The target is a helix-turn-helix domain containing protein from Microbacterium, possibly just one domain of it. Its site spans helices and loops, where many acidic side chains lie among leucines and a phenylalanine.

Target sequence: MDVKQVALPRATIQALIDGYHAGESTYRLAERFGILRNTVRDALRRHGVAVSGAKVQLLSEDDKAEIRERRQLGETIAALAYDFAVSPITIRRALR

Starting binder, an antibody Fv: VH: QVQLQESGPGLVAPSQSLSITCTVSGFSLTDIRLNWVRQPPGKGLEWLGMIRHNDITNYNSALKSRLSISKDNSKSQVFLKMNSLHTDDTARYYCARPDSLRRIYWGQGTTVTVSS VL: DIVLTQSPASLSASVGETVTITCRASGNIKNRLAWYQQKQGKSPQLLVYYANKLADGVPSRFSGSGSGTQYSLKINSLQPDDFGSYYCQHTSPISTFGGGTKLEIK

Predicted complex (target, then binder):
């Protein structure tokens, strides 16, 4: 355990493990439990679960292309943020 | 060339579970979104759900309690699972990738028959 | 979930005629509506996106129109190759299809 961090409840750790083995990504688990993706990854690794170290972008290239098209067609940043499940800041960055 | 290929069990008994695999070639699953759509014989298209590159999913609300979509990035495979099958679940099942508003790639589809 | 009500369910028309298929949404879908053609035994093909934009390679005799909750697909100068089924679709984050329209050529 990283002694610099508040430990997750044991039930939460078990739910992360179960969800990951059932095929949920660390990003989905992070969203579902309201914690950082890195916290999920580190908790899983700390309990012996092999987790990919590759980072996954918040928006894919397909997402960014669609976001740009919908923005040019007049959709708001708020509507895009809702539909893609990201912050408005993330949408603004994709539009730059 | 983007290719999407569905594979499934063909025939399944009622009350059992359906598992269908969409194999994607030409792209990494970290770059795409993938949708599942079905079509009963002689009937219309029905959207089932979608999975994003980061595993966020959305489901048809009427079917959500019976559906699960997941993927394995290393195998380039997306999975559809449906529990508690009824004969009404007999359909051709498609995976589809919309890569922009103006372009969508479809698989050929695989037929699943739910019968005793 | 948005419900799309498509009409008519079936339609017979002659080559050269103009036909219109309608799609009504249960709420404002802000032009996020697509039209598909499906020929028997084939996967659906995109015709129109964002209510009124023609997909690449689609003949200009196809056109989409509408806004808000009311949308239409118009086919001018009907050709024998236009036989098949037509579907409207709303996308994101939950998607739905209309019930379909079967177009039969007399």
């Amino acid at each position: 355990m990283d002694v610099k961090q508040v430990a997750l409840p044991r039930a939460t750790i078990q739910a992360l493990i179960d969800g990951y083995h059932a095929g949920e990504s660390t990003y989905r688990l992070a969203e579902r439990f309201g914690i950082l993706r890195n916290t999920v990854r580190d908790a899983l690794r700390r309990h012996g679960v092999a987790v990919s170290g590759a980072k996954v972008q918040l928006l894919s290239e397909d997402d960014k292309a669609e976001i740009r098209e919908r923005r040019q067609l007049g959709e708001t940043i708020a509507a895009l943020a809702y539909d893609f499940a990201v912050s408005p800041i993330t949408i603004r960055r994709a539009l730059r | 060339q983007v290719q999407l290929q569905e594979s499934g069990p063909g025939l399944v008994a009622p009350s059992q579970s359906l598992s269908i695999t969409c194999t994607v070639s030409g792209f990494s699953l970290t770059d795409i979104r993938l949708n599942w759509v079905r079509q009963p014989p002689g009937k219309g298209l029905e959207w089932l759900g979608m999975i994003r590159h980061n595993d966020i999913t959305n489901y048809n609300s009427a079917l959500k309690s019976r559906l699960s979509i997941s993927k394995d990035n290393s195998k380039s495979q997306v999975f559809l699972k449906m529990n508690s099958l009824h004969t009404d679940d007999t359909a051709r099942y498609y995976c589809a990738r919309p890569d922009s508003l103006r372009r969508i790639y479809w698989g050929q589809g695989t037929t699943v028959t739910v019968s005793s | 979930d948005i419900v799309l009500t498509q009409s008519p369910a079936s339609l017979s028309a002659s080559v050269g005629e103009t036909v219109t298929i309608t799609c009504r949404a249960s709420g404002n879908i802000k032009n996020r509506l697509a039209w598909y053609q499906q020929k028997q035994g084939k996967s659906p093909q995109l015709l129109v996106y964002y209510a009124n934009k023609l997909a690449d390679g689609v003949p200009s005799r196809f056109s989409g129109s509408g806004s808000g909750t009311q949308y239409s697909l118009k086919i001018n100068s009907l050709q024998p190759d236009d036989f098949g089924s037509y579907y409207c679709q709303h996308t994101s984050p939950i998607s739905t299809f209309g019930g379909g329209t079967k177009l039969e050529i007399k």

Binder residues carry H: or L: for the heavy or light chain, numbered sequentially along each; target residues have no prefix. Every structure and outcome here is computed rather than measured. Each design is made from, and compared with, the working design, meaning the best so far.

Q: What is the expected affinity change for D to E at position H:99 with R to G at H:102?

A: None to speak of. Both CDR-H3 residues start at the interface's margin. H:E99 still grazes D62, and H:G102 gives up only a faint contact with E69. Neither mutation is kept.

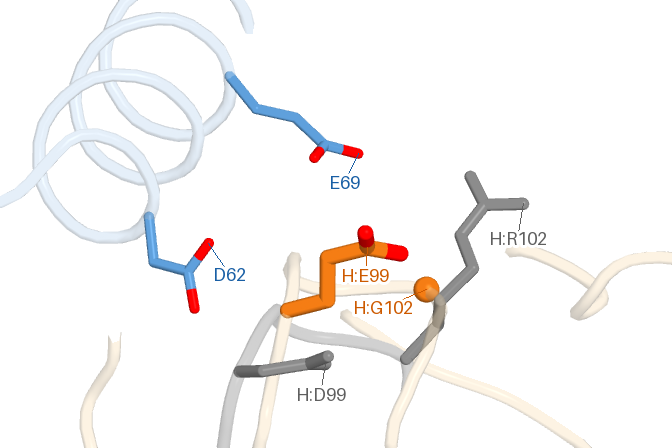
H:E99 and H:G102 near D62 and E69, with old side chains gray, new ones orange and target residues blue. Here and below, any dashes link polar atoms that lie close in one sampled model; some don't hold up in repeat predictions, and the text doesn't count them.

Q: Is predicted binding stronger or weaker with R to F at position H:52 and L to R at H:101?

A: Weaker, so both are dropped. H:R52 in CDR-H2 hydrogen-bonds to the D83 backbone and rests against F84, while H:L101 lies against E66, E69 and R70. Phenylalanine cannot make that bond, and arginine might repel R70, but the variant cannot be placed reliably.

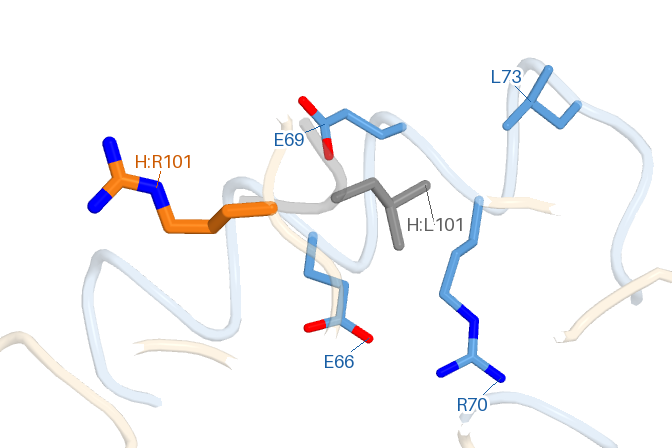
H:R101 with E66, E69, R70 and L73, overlaid on the earlier pose.

Q: What is the expected binding outcome of S to G at position H:100 with L to I at H:101?

A: Probably unchanged binding. Isoleucine covers the same residues as leucine, which may explain the tie, and H:100 stays peripheral. Hydrogen bonds to E69 and E75 disappear, while L:P93 meets D83. The working design stands.

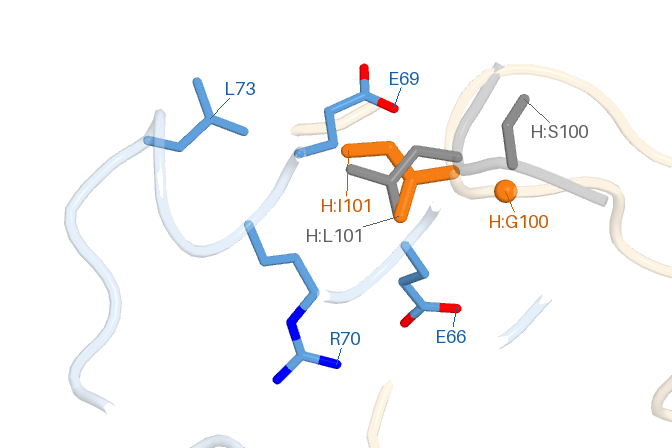
H:I101 and H:G100 with E66, E69, R70 and L73.

Q: What affinity change is expected from I to L at position H:32 with N to D at H:54?

A: A decrease, and neither is kept. H:I32 only skims S60 and D62, and H:N54 skims Q57 and L58. Added negative charge may suit this acidic site poorly, though no dependable structure shows it.

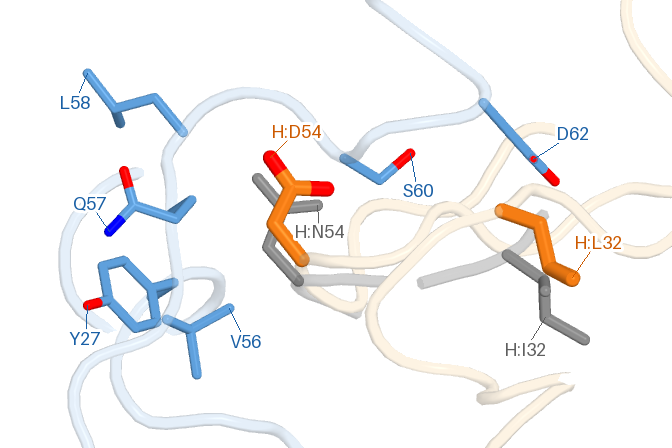
H:D54 and H:L32 overlaid on the earlier pose, near Q57, L58, S60 and D62.

Q: Is predicted binding stronger or weaker with R to E at position H:97, R to A at L:32 and Y to N at L:50?

A: Far weaker, so all are discarded. H:R97 forms a salt bridge with D62, L:R32 pairs with E75 and D83, and L:Y50 covers L73 while hydrogen-bonding to E75. The new pose is uncertain, but removing positive charges and adding an acid plausibly spoils the charge match.

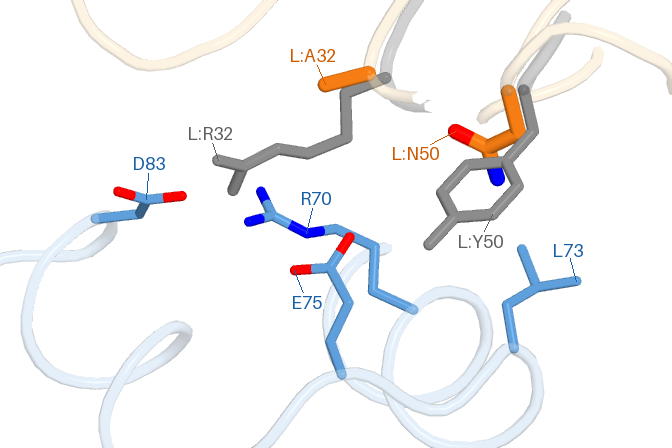
L:N50 and L:A32 overlaid on the earlier pose, with R70, L73, E75 and D83.

Q: What binding outcome is expected from S to D at position H:100 with R to L at H:102?

A: Probably diminished binding, and neither is kept. Both original residues brush E69. A more negative CDR-H3 may be repelled there, although its placement is unresolved.

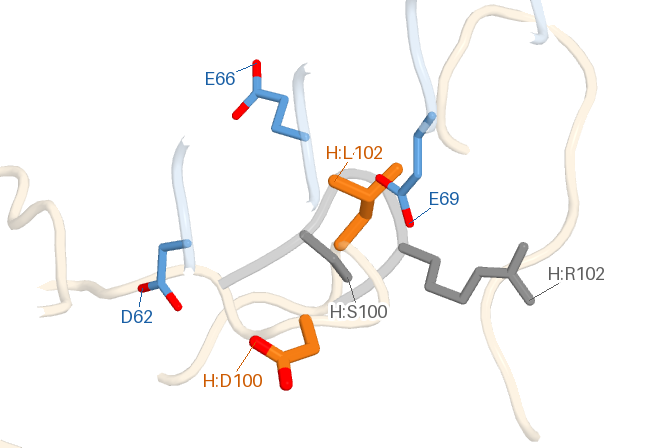
H:D100 and H:L102 overlaid on the earlier pose, with D62, E66 and E69.

Q: What is the expected affinity change for N to L at position H:54 with D to N at H:55?

A: None to speak of. Leucine turns a glancing contact into hydrophobic packing with V56 and L58, while H:55 stays clear of the target. Lost hydrogen bonds to E69 and E75 may offset this. The working design stays.

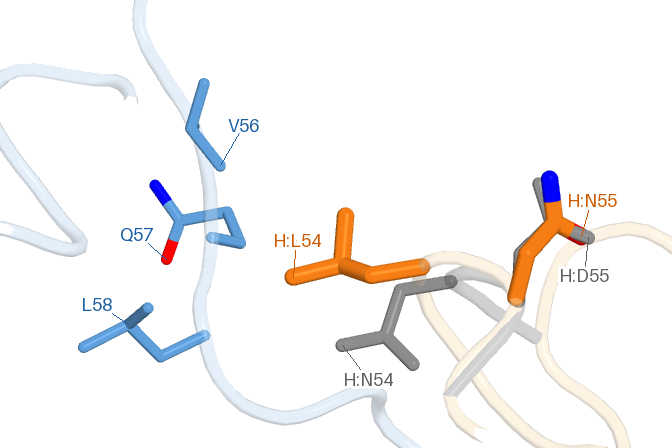
H:L54 and H:N55 with V56, Q57 and L58, the old binder overlaid on the new pose.

Q: Is predicted binding stronger or weaker with R to S at position H:52, L to Y at H:101 and Y to L at L:50?

A: Weaker, so none is kept. The mutations remove groups that hydrogen-bond to the D83 backbone and to E75, and put a bulky ring where leucine meets E66, E69 and R70. Without a trustworthy pose, the cause remains open.

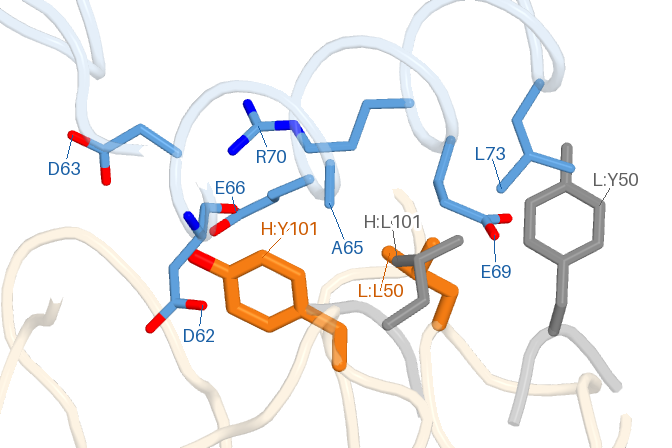
H:Y101 and L:L50 with target residues including E66, E69, R70 and L73.

Q: What is the expected binding outcome of T to N at position H:57 with K to D at L:53?

A: Probably diminished binding, and both are dropped. Contacts explain little: H:T57 has no steady partner, L:K53 just reaches L73, and the new pose is unclear. Charge reversal near an acidic surface may be responsible.

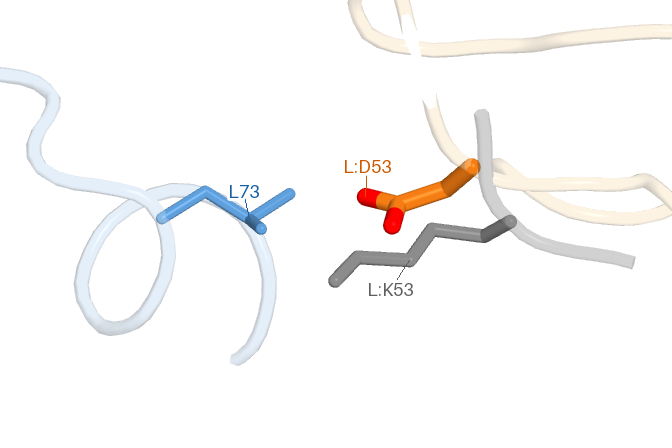
L:D53 with the target's L73.

Q: What affinity change is expected from R to G at position H:52, D to Y at H:55 and D to E at H:99?

A: Essentially none. Glycine gives up the contacts with D83 and F84, H:Y55 finds no partner, and H:E99 stays marginal. H:R33 engages D62 and D63 more closely, perhaps compensating. Nothing carries forward.

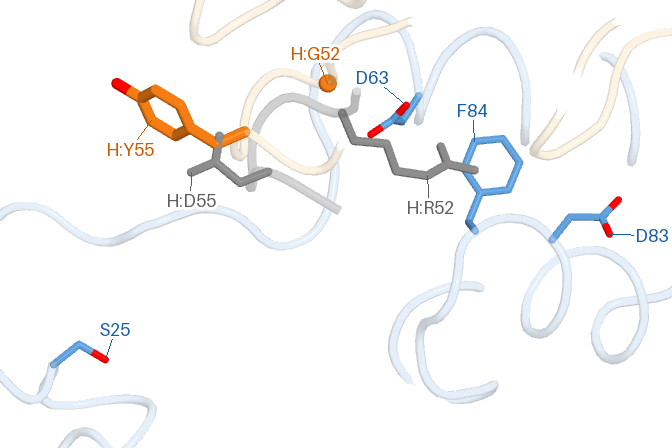
H:Y55 and H:G52 with S25, D63, D83 and F84.

Q: Is predicted binding stronger or weaker with N to V at position H:54 and S to G at H:100?

A: Stronger, and both enter the working design. Neither position touches the target much, before or after. Nearby, however, H:R52 trades its hydrogen bond to the D83 backbone for bonds to the L58 and F84 backbones, and H:H53 gains one to the S60 backbone. The pair may help seat CDR-H2.

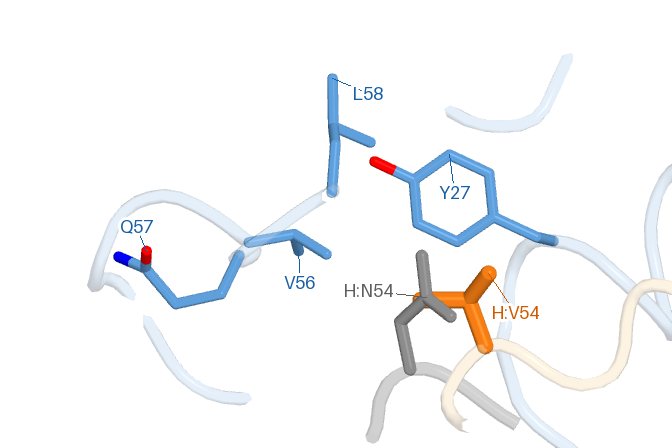
H:V54 with Y27, V56, Q57 and L58.

Q: What binding outcome is expected from I to Y at position H:32 with R to K at L:32?

A: Probably improved binding, so both are kept. Tyrosine leans on D62 as isoleucine does, and lysine preserves the D83 salt bridge, still near the like-charged R70. The H:G100 backbone now bonds to D62 and L:Y50 settles against E75, but losses include the H:R97 salt bridge. The contacts offer no clear explanation.

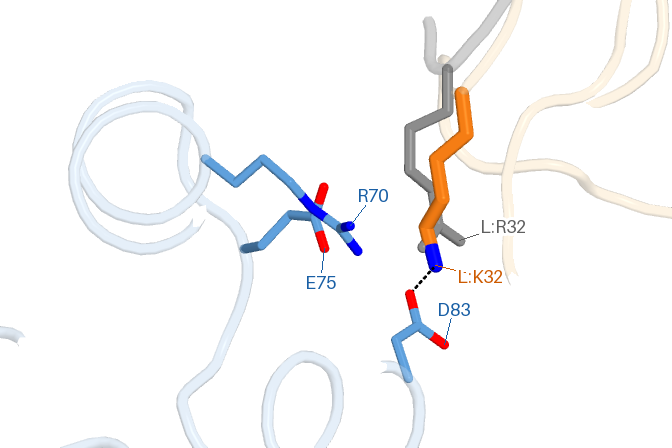
L:K32 with R70, E75 and D83.

Q: What is the expected affinity change for D to P at position H:31, L to F at H:101 and K to H at L:53?

A: A large decrease, so none is kept. H:P31 retains the backbone bond to S60, and L:H53 still grazes L73. The packing at H:101 shifts from E69 toward L73, while H:R52 loses its hydrogen bond to L58 and L:Y50 its bond to E75. The ring may crowd this surface, though it is not tested alone.

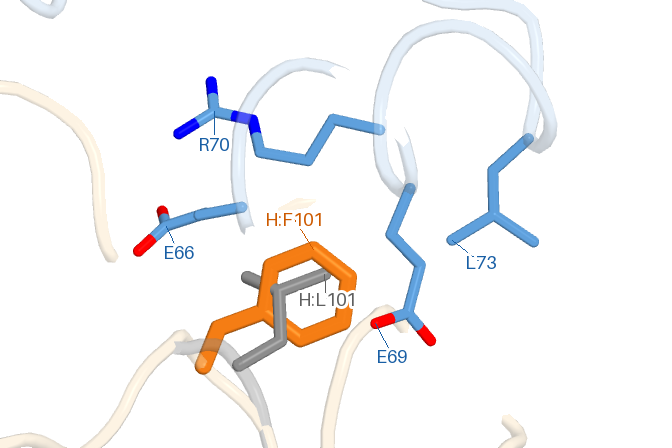
H:F101 with E66, E69, R70 and L73, the old binder overlaid on the new pose.

Q: Is predicted binding stronger or weaker with D to S at position H:31 and R to S at H:103?

A: Neither; about equal. H:31 bonds to S60 through its backbone, which serine also supplies, and H:103 has no lasting contact either way. The working design is unchanged.

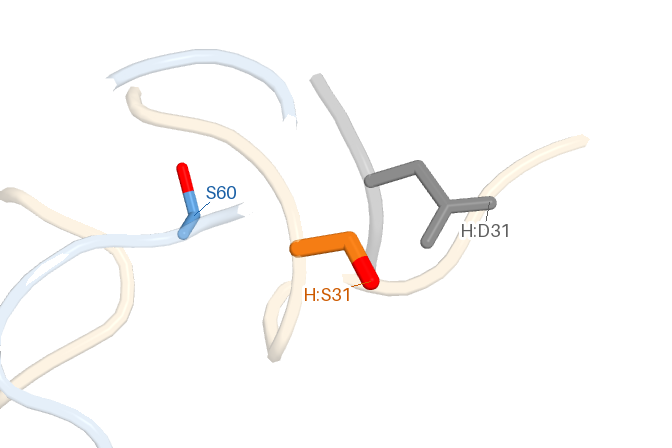
H:S31 with the target's S60.

Q: What is the expected binding outcome of H to L at position H:53 with P to G at H:98?

A: Probably unchanged binding. Leucine forfeits histidine's hydrogen bonds to the Q57 and S60 backbones but nestles against Q57, L59 and S60, so packing may compensate. H:98 still only skims D62. Neither mutation is kept.

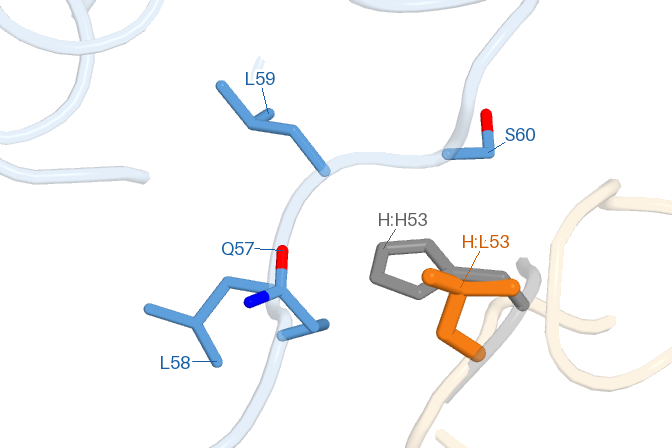
H:L53 with Q57 through S60, the old binder overlaid on the new pose.

Q: What affinity change is expected from Y to E at position H:32, L to F at H:101 and S to H at L:92?

A: A large decrease, and all are discarded. An acid replaces the tyrosine against D62, a ring replaces the leucine against E66, E69 and R70, and histidine replaces the serine bonded to D83. Repulsion and crowding are plausible, but no reliable pose confirms either.

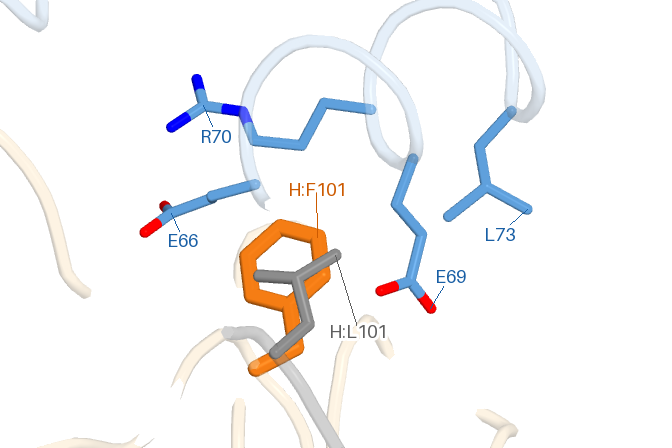
H:F101 with E66, E69, R70 and L73.

Q: Is predicted binding stronger or weaker with D to S at position H:31, D to S at H:99 and S to G at L:92?

A: Stronger, and all join the working design. H:S31 keeps the backbone bond to S60, and H:S99 removes a negative charge beside D62. L:G92 surrenders a hydrogen bond to D83, while H:V54 now meets V56 and H:I56 meets R28. Reduced repulsion is a reasonable inference, but no single mutation can take the credit.

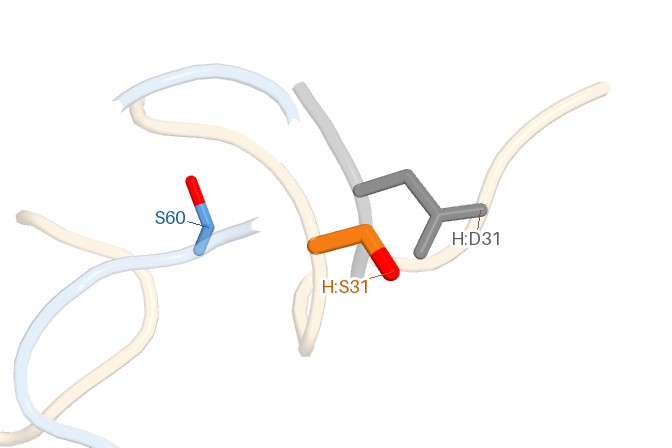
H:S31 beside S60.

Q: What binding outcome is expected from H to R at position H:53 with K to R at L:32?

A: Probably greatly diminished binding, so neither is kept. H:R53 bonds to the L58 backbone in place of S60's, while H:R52 loses its L58 and F84 backbone bonds and its D63 salt bridge. L:R32 pairs with D83 but lacks lysine's bridge to E75. Adjacent arginines in CDR-H2 may compete, although either mutation could contribute.

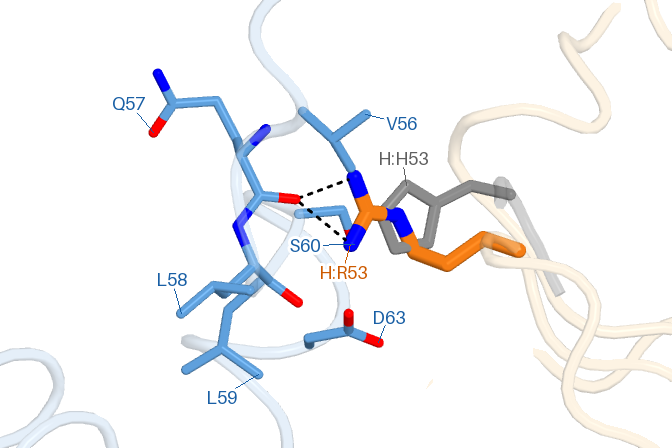
H:R53 with V56 through S60 and D63.

The best design overall has this sequence: VH: QVQLQESGPGLVAPSQSLSITCTVSGFSLTSYRLNWVRQPPGKGLEWLGMIRHVDITNYNSALKSRLSISKDNSKSQVFLKMNSLHTDDTARYYCARPSGLRRIYWGQGTTVTVSS VL: DIVLTQSPASLSASVGETVTITCRASGNIKNKLAWYQQKQGKSPQLLVYYANKLADGVPSRFSGSGSGTQYSLKINSLQPDDFGSYYCQHTGPISTFGGGTKLEIK

It carries H:S31, H:Y32, H:V54, H:S99, H:G100, L:K32 and L:G92. Its predicted binding is far better than the starting design's, with moderate confidence in the modelled interface.

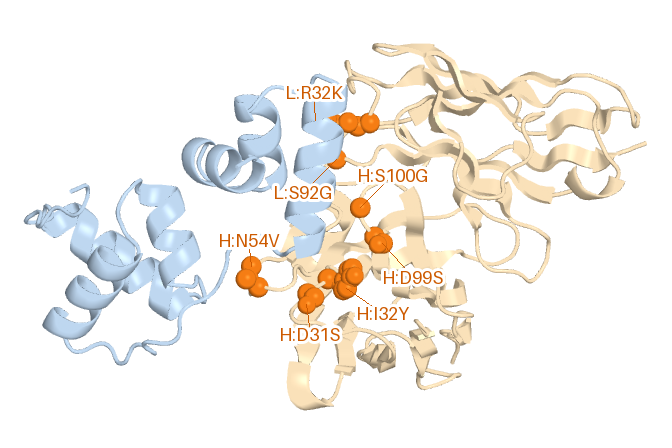
The final complex, with the target pale blue, the binder pale orange and mutated side chains as orange spheres.

The predictions favor positive side chains placed against this target's acids: H:R33 at D63 and E66, H:R52 at D63, H:R102 at E69, and L:K32 at E75 and D83. Around these, they favor an aliphatic residue at H:101, tyrosine at L:50 against L73 and E75, and histidine or leucine at H:53 along the Q57 to S60 loop. Tyrosine at H:32, valine at H:54 and small neutral residues at H:31, H:99, H:100 and L:92 do well in combination.

They disfavor adding acids near the site, stripping its salt bridges, and placing an aromatic ring or arginine at H:101 or arginine at H:53. Each of these cautions is inferred from mutations made together.